# Variants of a minibinder against DNA polymerase III subunit gamma/tau

The target is DNA polymerase III subunit gamma/tau from Paracoccaceae.

Target sequence: MKLSTRTDISAPAGFVFGRLADFGGFERVAMRRGITLKRLDTLNEPGAGMSWDIGFRFRGKQRQMITDVKRFEVPELIVYEGVSNSFEAVMDFDLTDLSRTRTRLQVGLELKPRSLGARLMIQSAKLGKGNLERRFKERIEQFAQDIERQHEKIV

Starting binder: NDEDEEEAEAQHERLKVRLAAYFRRRTDGSDAEAEEAADQYLAIYFAFQPFYDEEKDDDEVMDHSERLVDGILAA

The two are predicted to dock like this:
Amino acid sequence: MKLSTRTDISAPAGFVFGRLADFGGFERVAMRRGITLKRLDTLNEPGAGMSWDIGFRFRGKQRQMITDVKRFEVPELIVYEGVSNSFEAVMDFDLTDLSRTRTRLQVGLELKPRSLGARLMIQSAKLGKGNLERRFKERIEQFAQDIERQHEKIV
Amino acid sequence: NDEDEEEAEAQHERLKVRLAAYFRRRTDGSDAEAEEAADQYLAIYFAFQPFYDEEKDDDEVMDHSERLVDGILAA
């Protein structure tokens, strides 16, 4: 199953990319929500090969996902790959310069089932894909608006 | 809250038992395989639930899930 959306951000691509690559910030938010993140790599700087063992409790069971940064091309592309016992996920963030002060963000998410239960549910979710895409777009637009607000505070 | 999380876990367990029995009837898998499939299905089902603005009781979840799975298996 594939979801995608596009939104324009009133900020330079380098600033937007810096917000996407703020892994320390994302780790702090996850900790406040009871999500555990364990670094699996030893890299000192952001880049391809960064990896996390992500743990969280959901519906009575401890769940796990291993997430890797597969591509990290400053300032235009980040590709994540996540793997759990149920599914594989690929998420890409693609930035295009519209001008020196405006950036187009394209976000894609692909889910591939690895188990019978996940296959049945993911195939069922395709029947309501339009609603999932609308909600996905809403989440990405909220994220983009937060980036714009952060940029406005420094200019 | 704590009560909401406790009810969600209890609901998950009740539905897992029923859905595993349904999967055993439809797929010839072992009891353990059917139970794991039911857990995985329900985890994803309820992860998507907030996007649909619709709350369902146990019987509604089972009826909805059986319709979805029957439609996939018939295709």
């Amino acid at each position: 199953m594939k979801l995608s959306t596009r939104t324009d951000i009133s900020a330079p691509a380098g600033f937007v990319f810096g917000r996407l690559a703020d892994f320390g910030g994302f780790e702090r938010v996850a900790m406040r929500r009871g999500i555990t993140l364990k670094r699996l790599d030893t890299l000192n700087e952001p880049g391809a090969g960064m990896s996390w063992d992500i743990g969280f409790r959901f519906r009575g069971k401890q769940r796990q996902m291993i997430t890797d940064v597969k591509r990290f091309e400053v300032p235009e592309l980040i590709v994540y790959e996540g793997v759990s016992n149920s599914f594989e996920a690929v998420m890409d963030f693609d930035l295009t310069d519209l001008s020196r002060t405006r950036t187009r963000l394209q976000v894609g998410l692909e889910l591939k089932p690895r188990s019978l239960g996940a296959r049945l549910m993911i195939q069922s979710a395709k029947l309501g894909k339009g609603n999932l895409e609308r909600r996905f777009k809403e989440r990405i637009e909220q994220f983009a608006q937060d980036i714009e607000r952060q940029h406005e505070k420094i200019v | 809250n704590d009560e909401d999380e406790e009810e969600a876990e209890a609901q998950h367990e009740r539905l897992k038992v029923r859905l595993a029995a349904y999967f055993r009837r439809r797929t010839d898998g072992s009891d353990a395989e059917a139970e794991e499939a039911a857990d995985q299905y329900l985890a994803i089902y309820f992860a998507f639930q907030p996007f649909y603005d619709e709350e369902k009781d146990d019987d509604e979840v089972m009826d909805h899930s059986e319709r979805l799975v029957d439609g996939i298996l018939a295709a």

All structures and binding outcomes here are computed predictions rather than measurements.

## Trial 1: alanine 37 to valine, phenylalanine 46 to serine, tyrosine 52 to phenylalanine

Q: Are these binder swaps expected to increase affinity?

A: No; a decrease is expected. Originally, binder Ala37 grazes target Leu116 and Gly117, Phe46 rests on target Arg59, and Tyr52 meets target Asn131 and Leu132. The variant cannot be placed reliably, and no single swap can be blamed. The start remains the incumbent, the best design so far.

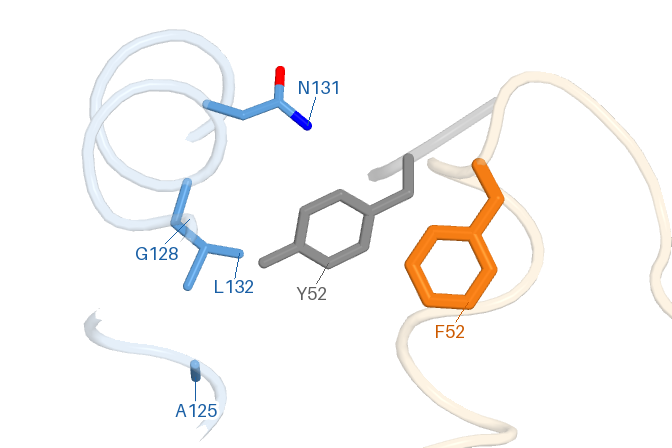
Tyrosine 52 to phenylalanine, overlaid on the earlier pose near target Asn131 and Leu132, with the old side chain gray, the new orange and target residues blue. In every panel, a dashed line is a polar contact in that particular model; the text follows the consensus of the predictions, so the two can differ.

## Trial 2: glutamate 9 to isoleucine, alanine 37 to methionine, tyrosine 41 to glutamate

Q: What do these swaps do to predicted affinity?

A: Nothing meaningful. Binder Ile9 trades a salt bridge with target Arg57 for packing against Arg59, and binder Met37 finds no steady partner. Binder Glu41 keeps target Gly117 but loses Leu120 and Met121. New packing by binder Ile44 may offset these and other losses.

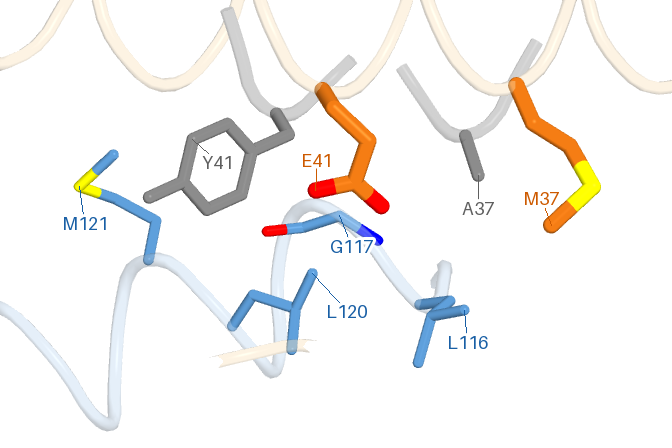
Tyrosine 41 to glutamate and alanine 37 to methionine, with target Leu116, Gly117, Leu120 and Met121.

## Trial 3: leucine 68 to isoleucine

Q: Would this variant hurt the binder's grip?

A: No, predicted binding holds steady. Both isomers reach target Ser124 from the binder's third helix, and binder Ile72 losing that serine has no apparent cost.

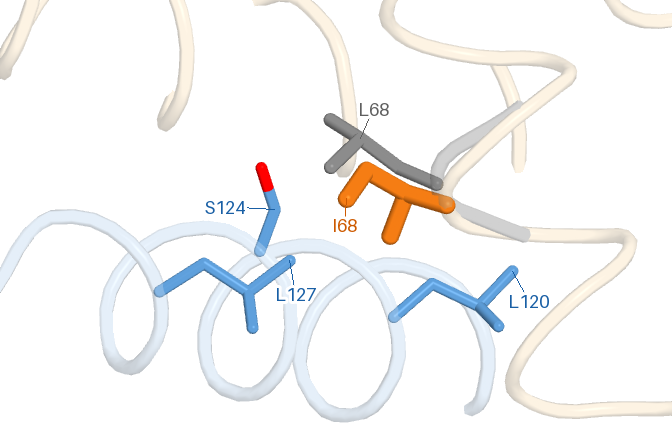
Leucine 68 to isoleucine, with target Leu120, Ser124 and Leu127.

## Trial 4: valine 69 to arginine

Q: If this swap were made, would binding suffer?

A: No, it is expected to hold. Binder Val69 lies against target Leu120, whereas arginine makes no lasting contact. Binder Leu68 picks up that leucine, perhaps compensating.

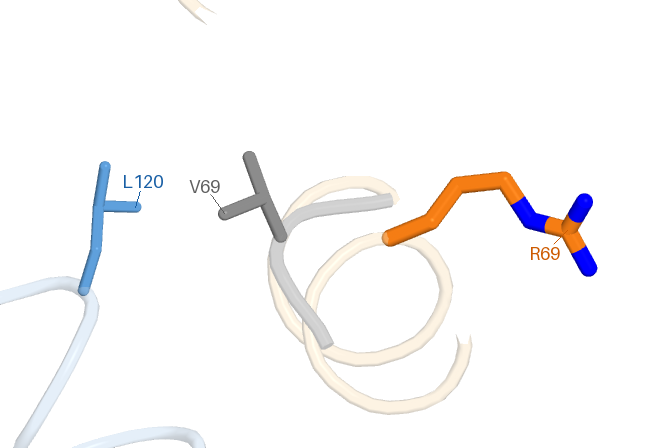
Valine 69 to arginine, with target Leu120.

## Trial 5: tyrosine 45 to leucine

Q: Is this swap expected to increase affinity?

A: No; a decrease is expected. Tyr45, on the binder's second helix, leans on target Met121. Leucine may fill the ring's space poorly, but without a dependable model of the complex the cause is uncertain.

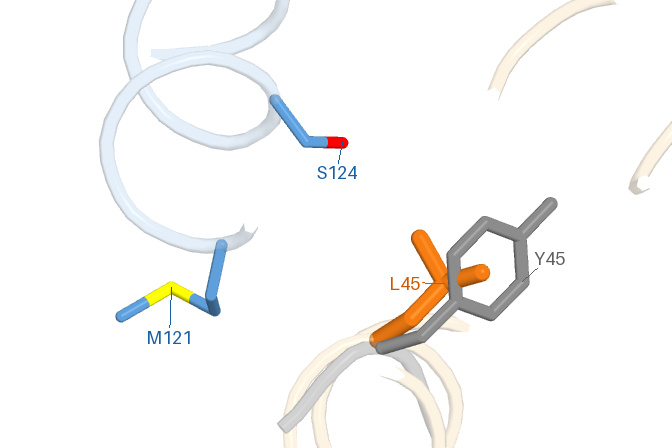
Tyrosine 45 to leucine, with target Met121 and Ser124.

## Trial 6: leucine 68 to alanine

Q: What does this swap do to affinity?

A: Predicted affinity stays level. Binder Ala68 still touches target Ser124, which gains a hydrogen bond from binder Tyr41. That may balance packing lost by binder Phe48 and Ile72. The start is still the incumbent.

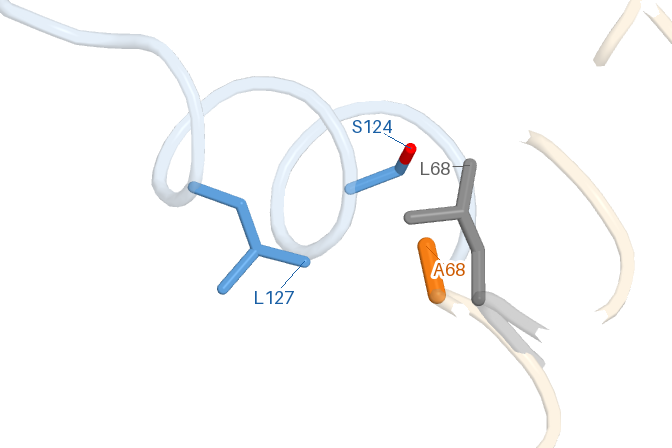
Leucine 68 to alanine, with target Ser124 and Leu127.

## Trial 7: phenylalanine 48 to leucine, leucine 68 to isoleucine, isoleucine 72 to tyrosine

Q: Would this variant hurt the binder's grip?

A: No, predicted binding improves greatly, and all three swaps enter the incumbent. Binder Tyr72 keeps target Leu120 and Gln123, leaves Ser124, and adds Leu116 and Arg119, hydrogen-bonding to the arginine. Binder Ile68 extends from target Ser124 to Leu120 and Gln123, while binder Leu48 gives up target Ala125. Binder His64 also gains a hydrogen bond to target Ser124.

Tyrosine's ring and hydroxyl plausibly suit this partly greasy, partly polar helix. Still, only Ile68 has been tried alone, without benefit, so credit belongs to the combination.

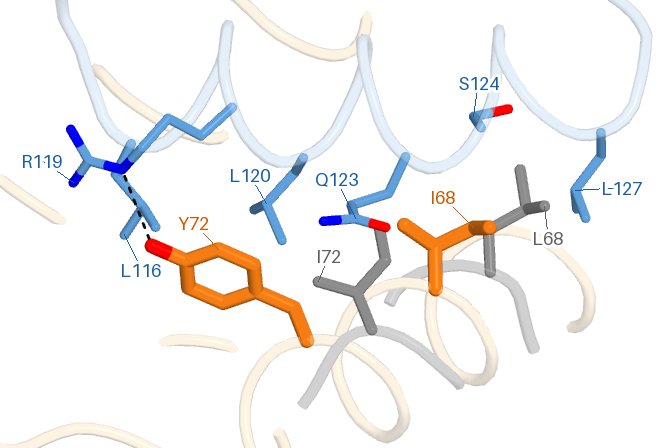
Isoleucine 72 to tyrosine and leucine 68 to isoleucine, with target Leu116, Arg119, Leu120, Gln123 and Ser124.

## Trial 8: alanine 47 to phenylalanine

Q: If this swap were made, would binding suffer?

A: No, modelled binding is about the same. Either binder side chain touches target Phe58, and the larger one finds no new partner.

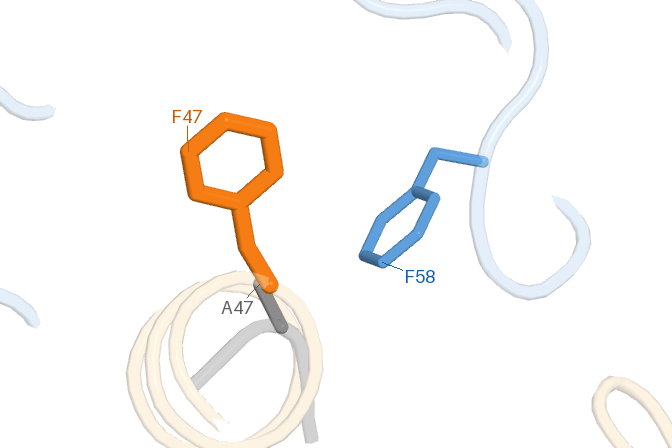
Alanine 47 to phenylalanine, with target Phe58.

## Trial 9: leucine 48 to lysine

Q: Is this swap expected to increase affinity?

A: No; a large decrease is expected. Binder Leu48 only brushes target Met121 and Leu132, while lysine presses against the methionine. Burying a charge among these nonpolar residues is the likely cost.

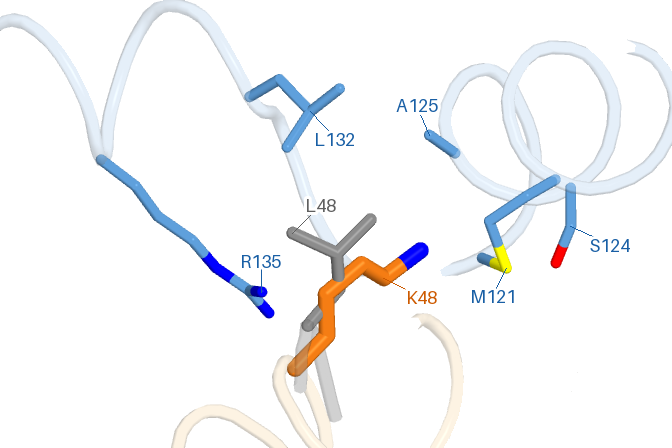
Leucine 48 to lysine, with target Met121, Leu132 and Arg135.

## Trial 10: glutamine 40 to aspartate

Q: What does this swap do to predicted affinity?

A: Nothing meaningful. Binder Asp40 keeps glutamine's hydrogen bond to target Ser115 and adds one to Ser86. Binder Glu36 loses its salt bridge with target Lys61, possibly cancelling the gain.

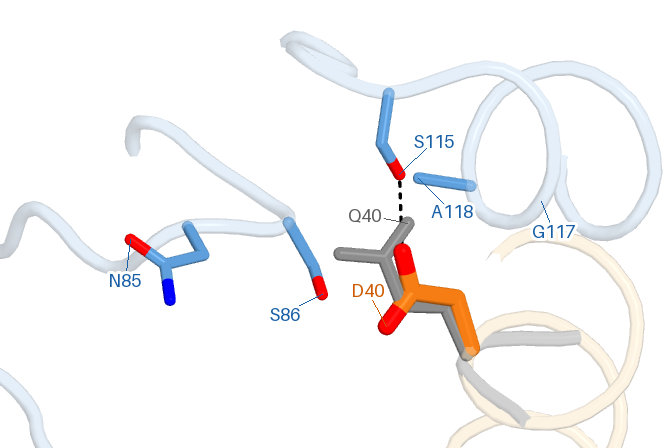
Glutamine 40 to aspartate, with target Ser86, Ser115 and Gly117.

## Trial 11: glycine 29 to leucine

Q: Would this variant hurt the binder's grip?

A: No, it is predicted to improve it, and Leu29 joins the incumbent. Gly29, in a binder loop, has no steady target contact, and leucine merely skims target Leu116. So light a contact does not explain the gain well.

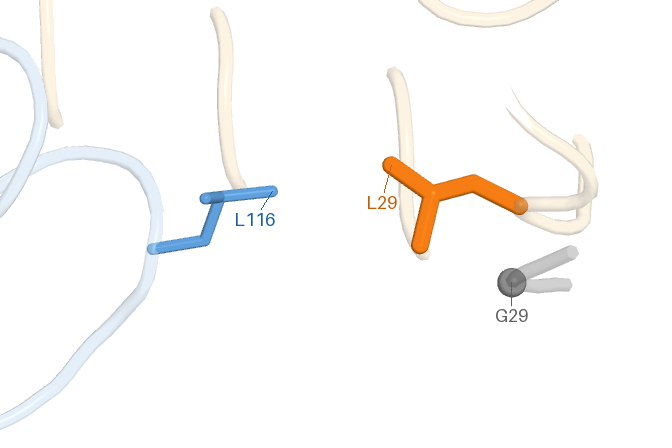
Glycine 29 to leucine, with target Leu116.

## Trial 12: glutamate 9 to glutamine

Q: If this swap were made, would binding suffer?

A: No, it is expected to hold steady. On the binder's first helix, Gln9 keeps target Gly60 but loses the Arg57 salt bridge and Arg59 packing. As in trial 2, that bridge appears dispensable.

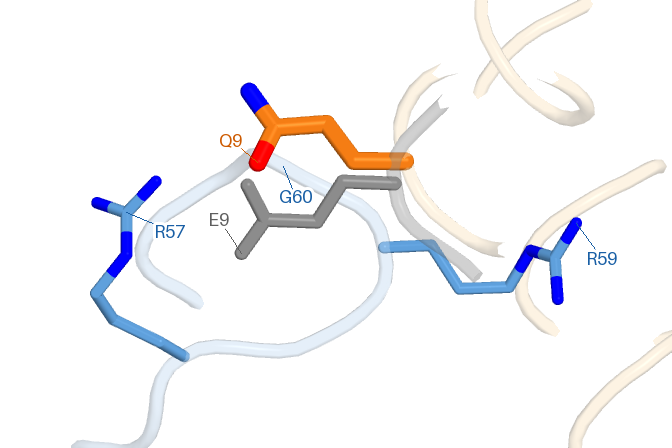
Glutamate 9 to glutamine, with target Arg57, Arg59 and Gly60.

## Trial 13: histidine 12 to aspartate

Q: Is this swap expected to increase affinity?

A: No; a steep drop is expected. Binder His12 lies against target Arg59; aspartate keeps that contact and even adds a salt bridge. Binder Glu36 loses target Lys61, but that also happens in trial 10 without net harm. The contacts leave the drop unexplained, though the histidine ring may fit better here.

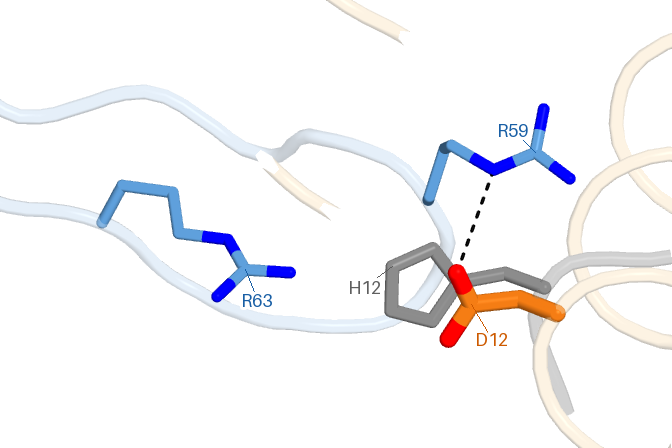
Histidine 12 to aspartate, with target Arg59 and Arg63.

## Trial 14: isoleucine 44 to glycine

Q: What does this swap do to predicted affinity?

A: It raises it, and Gly44 is carried forward. Binder Ile44 sits against target Ala118 and Met121, whereas glycine hardly reaches the methionine, which binder Tyr45 also loses. However, binder Gln40, Tyr41 and Ala43 gain packing with target Gly117, Ser124 and Phe58, respectively. Removing bulk may let the second helix settle closer.

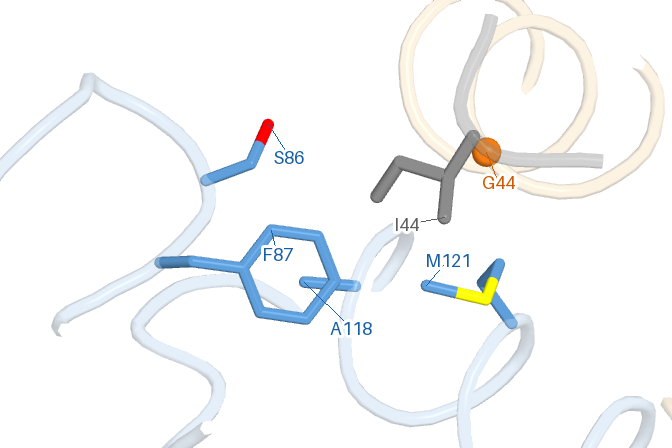
Isoleucine 44 to glycine, with target Ser86, Phe87, Ala118 and Met121.

## Trial 15: glutamine 40 to histidine, alanine 43 to tryptophan, alanine 47 to valine

Q: Would this variant hurt the binder's grip?

A: Yes, predicted binding weakens. Each position keeps its partners, with binder Val47 still on target Phe58. Binder His40 adds target Asn85 and Ser86, and binder Trp43 adds target Arg63 and Phe87. Yet binder Glu36 and Val69 lose target Lys61 and Leu120, respectively, suggesting that the combined bulk shifts the fit.

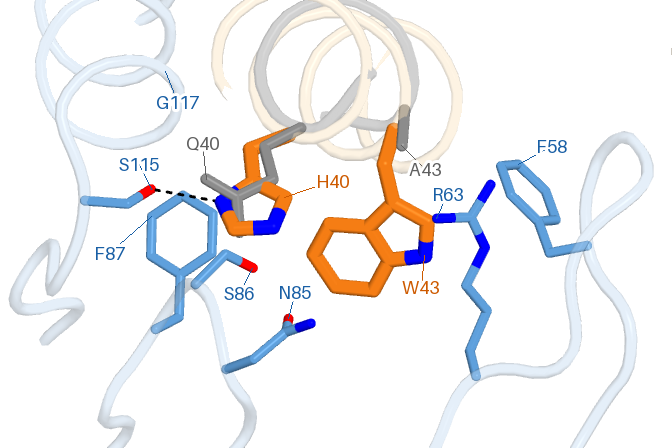
Glutamine 40 to histidine and alanine 43 to tryptophan, with target Phe58, Arg63, Phe87 and Ser115.

## Trial 16: phenylalanine 51 to glutamate, tyrosine 52 to serine, tyrosine 72 to glutamate

Q: If these swaps were made, would binding suffer?

A: Yes, it is predicted to suffer. Binder Glu51 loses target Leu132, Arg135 and Arg139. Binder Ser52 loses target Gly128, Asn131, Leu132 and a hydrogen bond to the Ala125 backbone. Binder Glu72 forms a salt bridge with target Arg119 but drops Leu116, and binder Asp53 loses its bridges to target Arg134 and Arg135. Lost aromatic packing probably contributes, though no swap is tested alone.

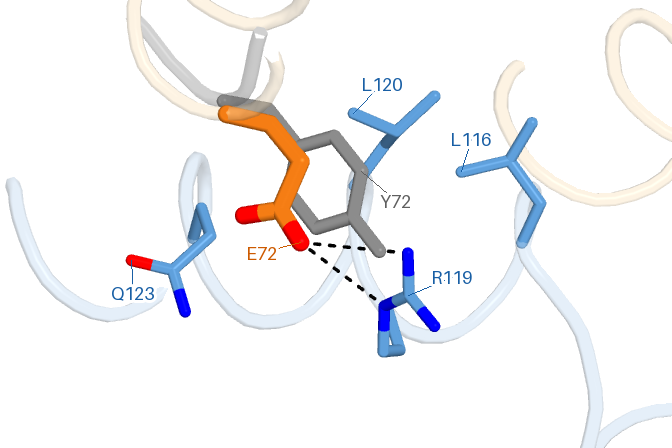
Tyrosine 72 to glutamate, with target Leu116, Arg119 and Leu120.

## The resulting design

The best design is the trial 14 variant, predicted to bind far better than the start. It carries the new residues Leu29, Gly44, Leu48, Ile68 and Tyr72.

Final binder: NDEDEEEAEAQHERLKVRLAAYFRRRTDLSDAEAEEAADQYLAGYFALQPFYDEEKDDDEVMDHSERIVDGYLAA

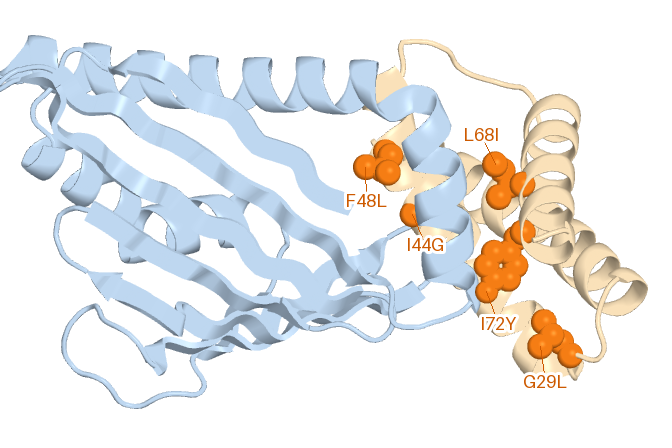
The whole final complex, with the target pale blue, the binder pale orange and side chains that differ from the start as orange spheres.

## What this target wants from a binder

Along the target's helical surface from Leu116 to Arg139, the predictions favor aromatic residues at binder positions 51, 52 and 72, although the evidence comes from grouped swaps. They also favor tyrosine over leucine at binder position 45, a nonpolar residue at 48 and leucine over glycine at 29. Beside target Arg59, they strongly prefer binder His12 to aspartate.

On the binder's second helix, they favor glycine over isoleucine at 44 and disfavor enlarging 40, 43 and 47 together, though 47 alone accepts phenylalanine. Binder positions 9, 68 and 69 appear tolerant.

Above all, the predictions advise against lysine at binder position 48 and aspartate at 12, and against assuming that an added contact or salt bridge means tighter binding.